# Antibody Fv variants against a bacterial UPF0033 domain-containing protein

A lysine set among leucines on one helix marked the binding site on this bacterial UPF0033 domain-containing protein, placing a positive charge beside a nonpolar surface. Every structure here was modelled, and every effect on binding was computed from those models rather than measured.

Target sequence: MPADIHCDAELDASGLNCPLPLLKAKLELNRLASGQVLKVIATDAGSQRDFRAFAELAGHQLLREEADQGQYRYWLRKK

Starting Fv: VH: QVQLQESGPGLVKPSETLSLTCTVSGFLGRYYFWHWVRQAPGKGLEWLGVITYNGFTIYNTPFTSRLTISVDTSKNQFSLKLSSVTAADTAVYYCARQDDDDNYHWGQGTLVTVSS VL: EIVLTQSPDFQSVTPKEKVTITCRASQSVFKGLHWYQQKPDQSPKLLIKHTNELLSGIPSRFSGSGSGTDFTLTINSLEAEDAATYYCQQIFNFHWTFGQGTKLEIK

The predicted pose of the binder on its target:
């Protein structure tokens, strides 16, 4: 059941190297209210460590992460 | 608590390069933004630019041709060079860390005077 | 570039008064607006992040409100130690610009 998670916004950060996927995600989260969900698509493998650490340090909830064939997807609920 | 300290020459001649270093008491973590901000005497705060641990920089538009910010993670330092200075570049220069939750931690500032 | 315009530039105030400082952005910054206090010869001190999130250790007489383009810093009952210059800063985009500042002095 791959595409069932609701999101309120989507950010396609494909082709961008670190730290740009994280920086753009911070900008998109600035537009969201508490409890809303941002989906992020990235292709830099370093984004996995970046988004895991960011969610923990900033207090956002990483609801789901997927990785296949060089594409990484993250669902972040804003705290 | 992280501490930041600016260091460098307090006097720079016109047309020369202003060079400052910010030394961080903690580590230069990969999830922080490292800023330079200045304040001319009697004036407001002016953002100059930012660097991340891996060298990605963003400069304020008026400074893109004169400003270089660099990072040395092995020394827990990031640095500013501003070329071709004039008296208008006289200011207190601050370094600051922006956290993941957008809190800011400031250095104490260092005055740089541009004078013949 | 997002320009932040504060009002007033200067205000002479009496202790225990309610003080209101405004910051107007040239385009929406959503809630991405910080407030700083700066006393002479000191570094800026962050009071409020993200429009209305009071930092730990900051007195509850300080509050922030607004969104989009219009923001307000309020000091509900001014104390003498609050004499300082106050700055707004937008942190919405990759140009972390500041307002021009508002100086509060005690009468």
């Amino acid at each position: 059941m791959p595409a069932d998670i609701h999101c309120d916004a989507e950010l396609d950060a494909s082709g961008l190297n670190c730290p740009l996927p994280l920086l753009k995600a911070k900008l998109e989260l600035n537009r969201l209210a508490s409890g809303q969900v941002l989906k992020v698509i990235a292709t830099d493998a370093g984004s996995q460590r970046d988004f895991r650490a960011f969610a923990e340090l900033a207090g956002h909830q990483l609801l789901r992460e997927e990785a296949d064939q060089g594409q990484y997807r993250y669902w972040l609920r804003k705290k | 608590q992280v501490q930041l300290q600016e260091s460098g020459p307090g006097l720079v001649k016109p047309s020369e390069t202003l060079s400052l270093t910010c030394t961080v008491s903690g580590f230069l973590g990969r999830y922080y933004f490292w800023h330079w901000v200045r304040q001319a005497p009697g004036k407001g705060l002016e953002w100059l630019g930012v660097i991340t641990y891996n060298g990605f920089t963003i400069y304020n538009t008026p400074f893109t041709s004169r400003l270089t910010i660099s990072v040395d993670t092995s020394k827990n330092q990031f640095s500013l060079k501003l070329s071709s200075v004039t008296a208008a570049d006289t200011a207190v220069y601050y370094c600051a860390r922006q956290d993941d939750d957008d809190n800011y931690h400031w250095g104490q500032g260092t005055l740089v005077t541009v004078s013949s | 570039e997002i320009v932040l315009t504060q009002s007033p530039d200067f205000q002479s105030v009496t202790p225990k008064e309610k003080v209101t400082i405004t910051c107007r952005a040239s385009q929406s910054v959503f809630k991405g607006l910080h407030w700083y206090q700066q006393k002479p010869d000191q570094s800026p001190k962050l009071l409020i992040k993200h429009t209305n999130e009071l930092l730990s250790g900051i007195p509850s007489r300080f509050s922030g409100s607004g969104s989009g383009t219009d923001f307000t810093l309020t000091i509900n009952s001014l104390e003498a130690e609050d004499a300082a210059t106050y700055y707004c800063q937008q942190i919405f985009n990759f140009h972390w610009t500041f307002g021009q500042g508002t100086k509060l002095e005690i009468k």

Binder residues are labelled HC (heavy chain) or LC (light chain), and numbering runs sequentially along each chain. In the starting model, the lysine, target K26, met HC F33, D100 and D102. HC R30 and Y31 lay against the helix bearing target D50, while CDR-H2 covered target C18 through L20. LC F30, F92 and F94 lined up along target L23, L27, N30 and R31.

1. HC R30K ranked worse than the starting design, which remained the current lead. The arginine had formed a salt bridge with target D50 and rested against target R49 despite their like charges. The lysine variant could not be placed reliably. Since the charge was kept, the flat, branched guanidinium group of arginine may have mattered.

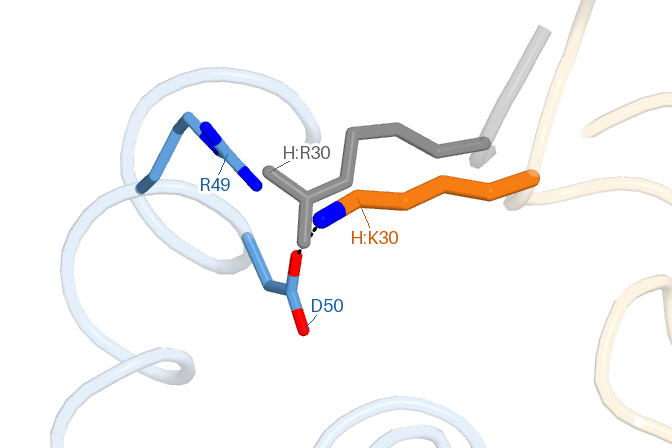
HC R30K near target R49 and D50, with the old side chain in gray, the new one in orange and target residues in blue. Throughout, dashed lines are the polar contacts of just the one model drawn; some don't hold up in repeat predictions, and the text doesn't count them.

2. LC I91S gave a predicted gain and became the current lead. In CDR-L3, the isoleucine had only grazed target N30, whereas the serine made a backbone hydrogen bond to it. A smaller side chain probably let the main chain settle closer. Elsewhere, HC D100 lost its contact with target L57.

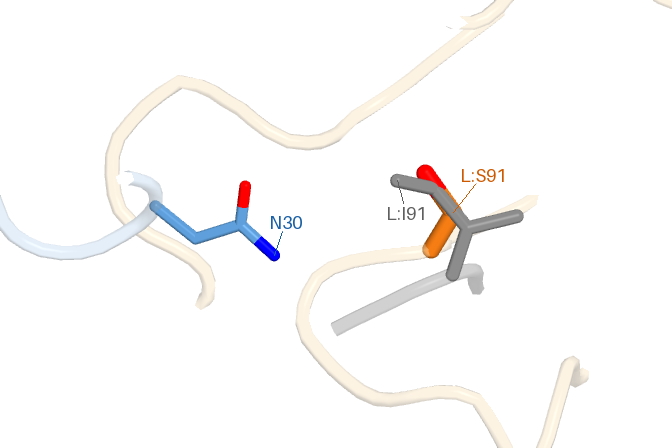
LC I91S beside target N30.

3. HC Y31N with LC F30Y was expected to reduce affinity, and neither change was kept. HC Y31 had lain across target D50, A53 and L57, and LC F30 against target R31. No dependable model of the new complex emerged. Losing the broad HC ring was a plausible cause, but the two changes could not be separated.

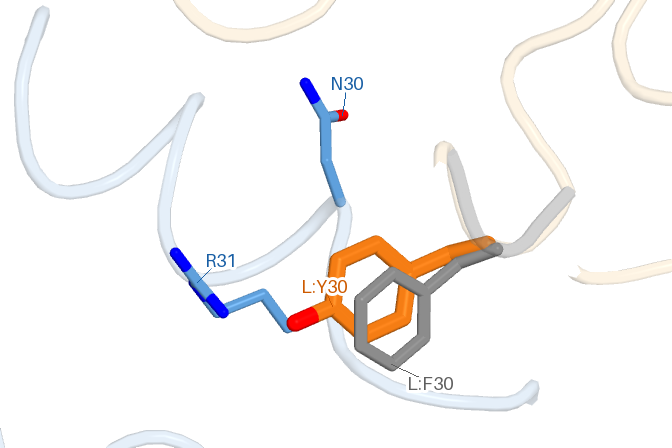
LC F30Y with target N30 and R31, the variant overlaid on the earlier design's pose.

4. LC F92S brought a predicted loss and was dropped. The phenylalanine had covered target N30 and R31 and made a backbone hydrogen bond to N30. Serine kept none of this and merely brushed target L27. The ring probably supplied surface contact while holding the backbone in position to bond.

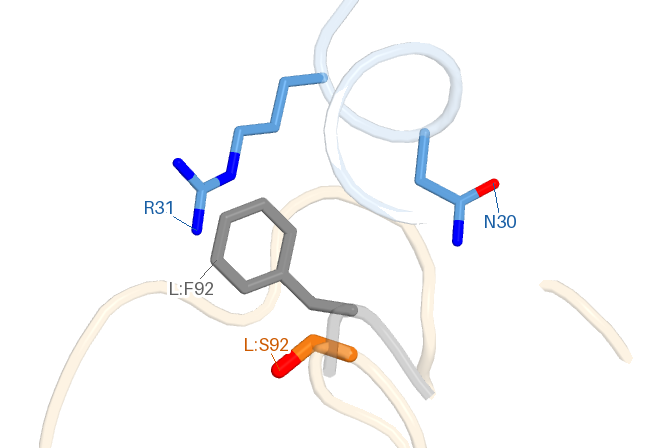
LC F92S next to target N30 and R31.

5. LC F92W ranked worse, so phenylalanine stayed. The variant had no well-defined binding position, leaving the fate of the contacts with target N30 and R31 unknown. Together with the serine result, this suggested a preferred size, with serine too small and the fused rings of tryptophan too bulky.

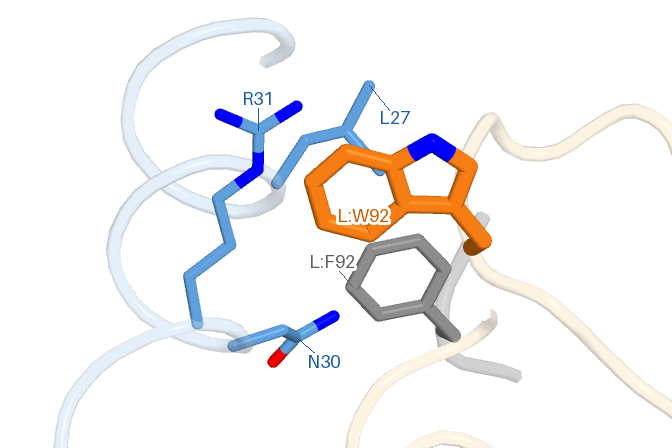
LC F92W among target L27, N30 and R31.

6. LC S91P produced a large predicted loss and was set aside. The serine had made a backbone hydrogen bond to target N30, and the proline variant gave no trustworthy interface for comparison. Proline lacks an amide hydrogen and restricts the main chain, so it may have distorted CDR-L3.

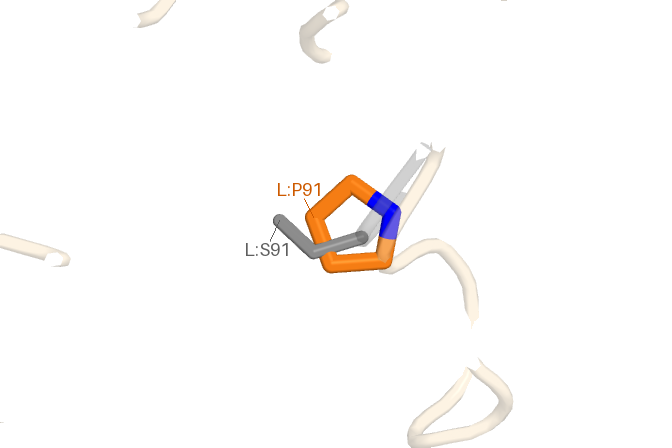
LC S91P, with the variant superposed on the earlier design's pose.

7. HC D100G was expected to enhance affinity and joined LC S91 in the current lead. This CDR-H3 aspartate had touched target F54 and engaged target K26 through a salt bridge and a backbone hydrogen bond. Glycine retained only the backbone bond, while HC N54 gained contact with target P19. Holding a carboxylate beside the nonpolar target F54 may have cost more than the salt bridge returned.

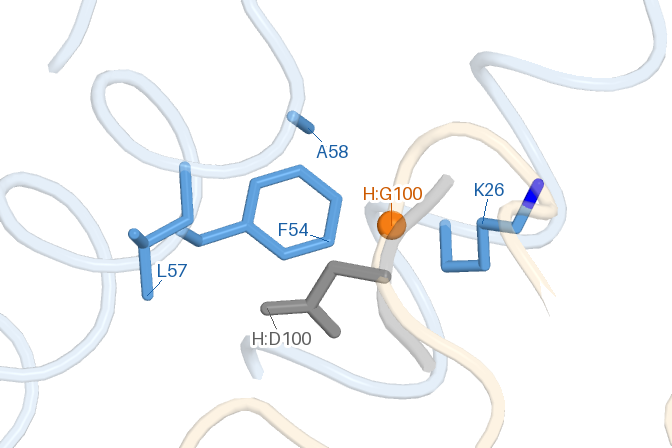
HC D100G with target K26, F54, L57 and A58.

8. HC D99Y plus LC F30Y ranked far worse, leaving the current lead unchanged. HC D99 had made only glancing contact with target K26 and L57, and LC F30 had leaned on target R31. The variant's placement was too uncertain to explain the result. LC F30Y had also been part of variant 3, but its own effect was isolated in neither case.

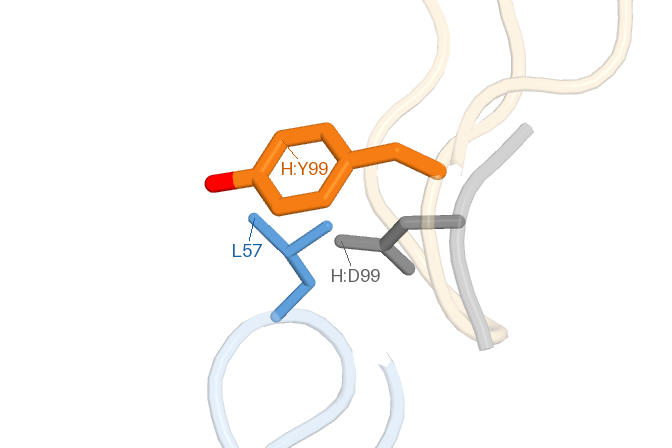
HC D99Y near target L57.

9. LC F94I led to a predicted loss and was not retained. The ring had spanned target L23, K26 and L27, but isoleucine reached only L23. HC N54 also lost contact with target P19, HC F56 with target L23, and HC G100 lost its backbone bond to target K26. The larger, flatter side chain apparently helped seat both chains.

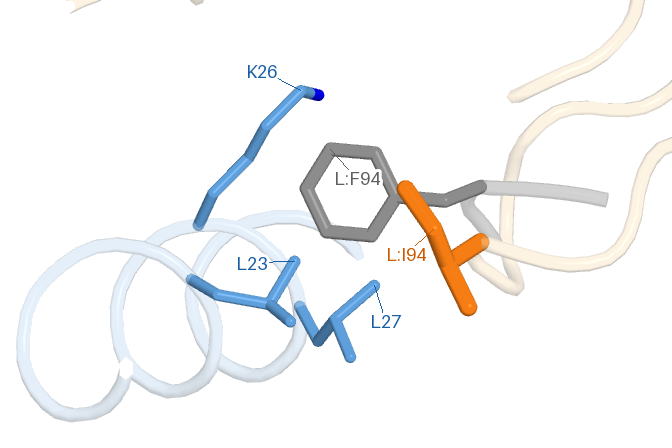
LC F94I against target L23, K26 and L27.

10. HC D101Y was expected to reduce affinity sharply and was discarded. The aspartate had sat against target A58 and K79, forming a salt bridge with the lysine. Modelling did not settle on a bound arrangement for the variant. Tyrosine removed the charge and added bulk, and either could have been responsible.

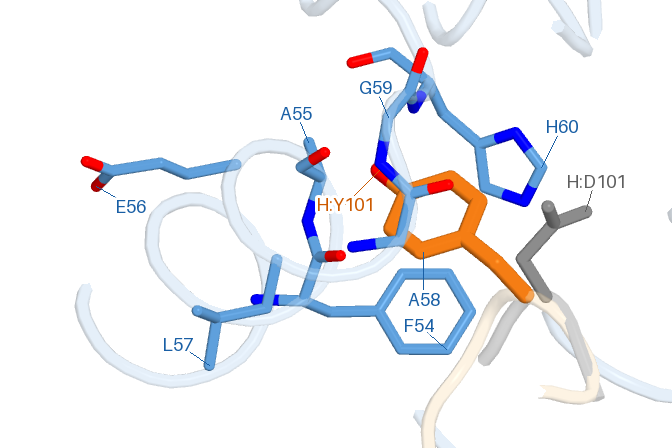
HC D101Y with target F54 through H60, the variant overlaid on the earlier design's pose.

11. HC F27Q with LC F30E gave a large predicted loss, and both were left out. HC F27 had no consistent contact with the target, though it may have supported CDR-H1. LC F30 had rested on target R31. Glutamate could in principle pair with that arginine, but no reliable structure showed this, and the loss could not be assigned to either change.

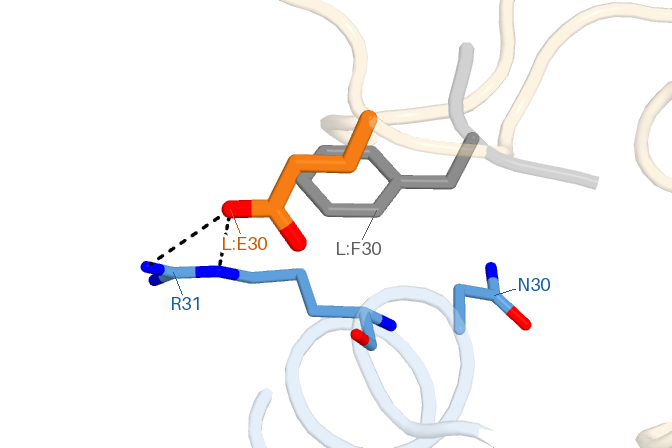
LC F30E beside target N30 and R31.

12. HC D101E and LC F92N together ranked worse and were not carried forward. The Fv adopted a different pose. HC E101 lay at the fringe of target L27, without the aspartate's salt bridge to target K79. LC N92 touched and hydrogen-bonded to target R31 but lacked the phenylalanine's contacts with target N30. Which change moved the Fv was unclear.

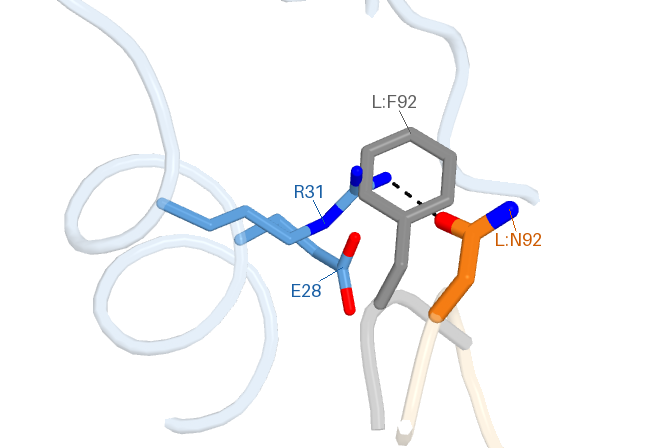
LC F92N with target E28 and R31, the old binder superposed on the new pose.

13. HC G100L with LC G32T brought a large predicted gain, and both entered the current lead. Leucine gave up glycine's backbone bond to target K26 and nestled among target L22, F54 and L57, a patch suited to an aliphatic side chain. LC T32 reached target N30, where glycine had made no lasting contact. HC Y31 added contact with target L22 and a hydrogen bond to target D50, while HC N54 lost contact with target P19. Both changes plausibly filled empty space, but neither was tested alone.

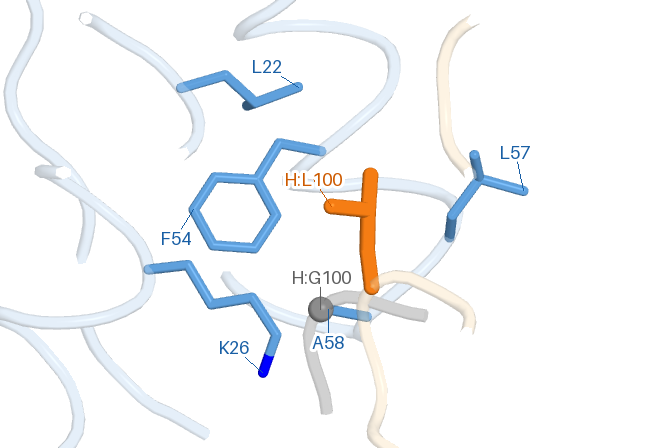
HC G100L among target L22, K26, F54, L57 and A58.

14. HC Q98E left predicted affinity about the same and was not adopted. Glutamine had scarcely reached target K26, whereas glutamate formed a salt bridge with it. Meanwhile HC F33 lost contact with that lysine and HC F56 with target P19. These losses may have offset the new bridge, or another acid may have added little alongside HC D102.

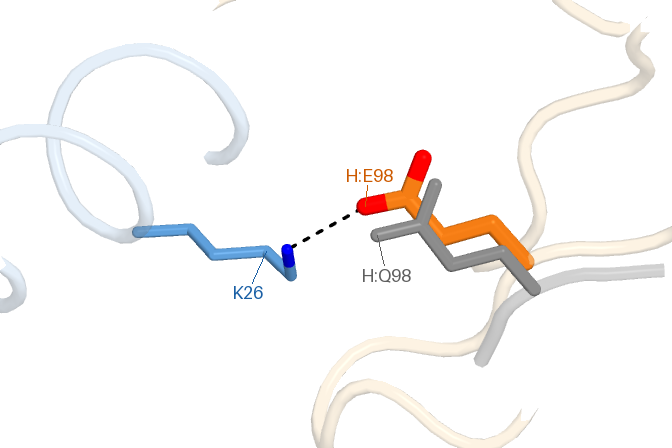
HC Q98E near target K26.

15. LC E53Y ranked about level with the current lead, which was retained. Neither glutamate nor tyrosine made persistent contact with the target from this CDR-L2 position, which probably explained why such different side chains fared alike.

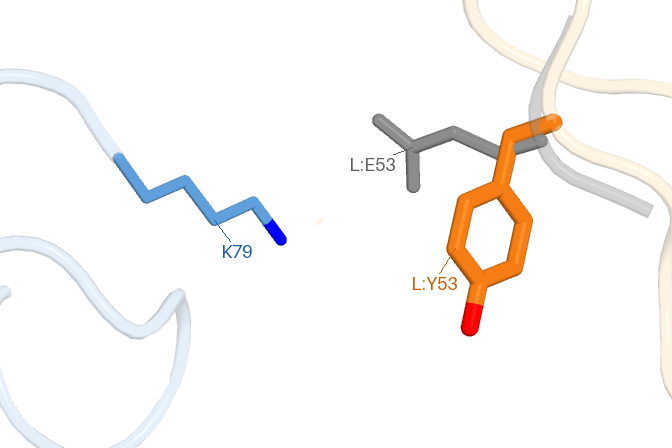
LC E53Y with target K79.

16. HC L100W was expected to reduce affinity, so leucine remained. Tryptophan kept contact with target L22 and F54, added target L23 and K26, and restored the backbone bond to K26, but it lost target L57. Reaching more of the target did not help, perhaps because the rigid indole fitted the patch less well than leucine.

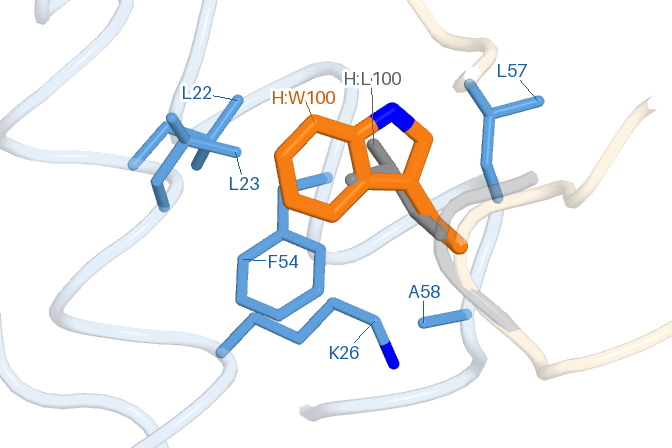
HC L100W among target L22, L23, K26, F54, L57 and A58.

17. LC F92Y with LC N93T was predicted to be roughly neutral, and the pair was not kept. Tyrosine preserved the phenylalanine's contacts with target N30 and R31, including the backbone bond, and added a hydrogen bond to R31. LC position 93 only skimmed target L27 before and after. The new bond may simply have replaced one to water, although opposing effects of the two changes could not be excluded.

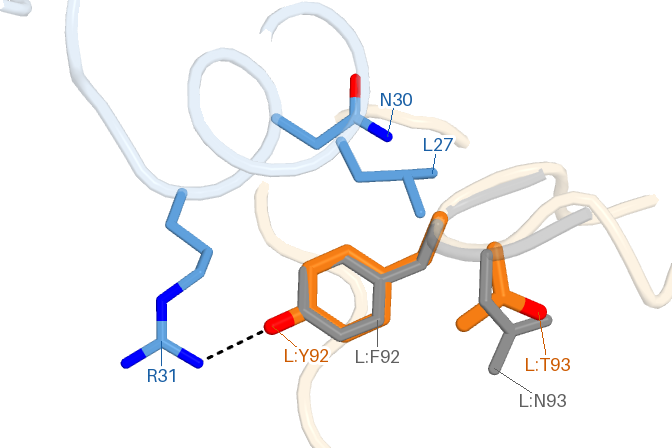
LC F92Y and LC N93T with target L27, N30 and R31.

The best design overall was variant 13, which carried LC I91S, LC G32T and HC D100L, the last by way of glycine. It ranked far better than the start, and its interface was predicted with confidence.

Final Fv: VH: QVQLQESGPGLVKPSETLSLTCTVSGFLGRYYFWHWVRQAPGKGLEWLGVITYNGFTIYNTPFTSRLTISVDTSKNQFSLKLSSVTAADTAVYYCARQDLDDNYHWGQGTLVTVSS VL: EIVLTQSPDFQSVTPKEKVTITCRASQSVFKTLHWYQQKPDQSPKLLIKHTNELLSGIPSRFSGSGSGTDFTLTINSLEAEDAATYYCQQSFNFHWTFGQGTKLEIK

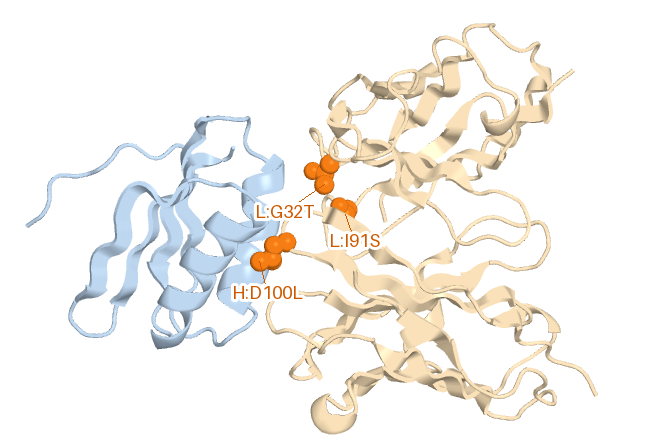
The whole final complex, with the target in pale blue, the binder in pale orange and side chains that differ from the start as orange spheres.

Against this target, the predictions favored a nonpolar centre with matched charges around it. At HC 100 they preferred a medium-sized aliphatic side chain facing target L22, F54 and L57, with the aromatic HC Y31 alongside. The best model paired HC R30 with target D50, HC D101 with target K79 and HC D102 with target K26, while HC F33 and F56 covered target L23.

On the light chain, the predictions favored a small serine at LC 91 with its backbone bonded to target N30, a single aromatic ring at LC 92, and phenylalanine at LC 94. Support for LC T32 and F30 came only from paired changes. The changes to avoid, by these predictions, were proline at LC 91, serine or tryptophan at LC 92, isoleucine at LC 94, lysine at HC 30, aspartate or tryptophan at HC 100, and tyrosine at HC 101. An added salt bridge or hydrogen bond did not ensure a predicted gain.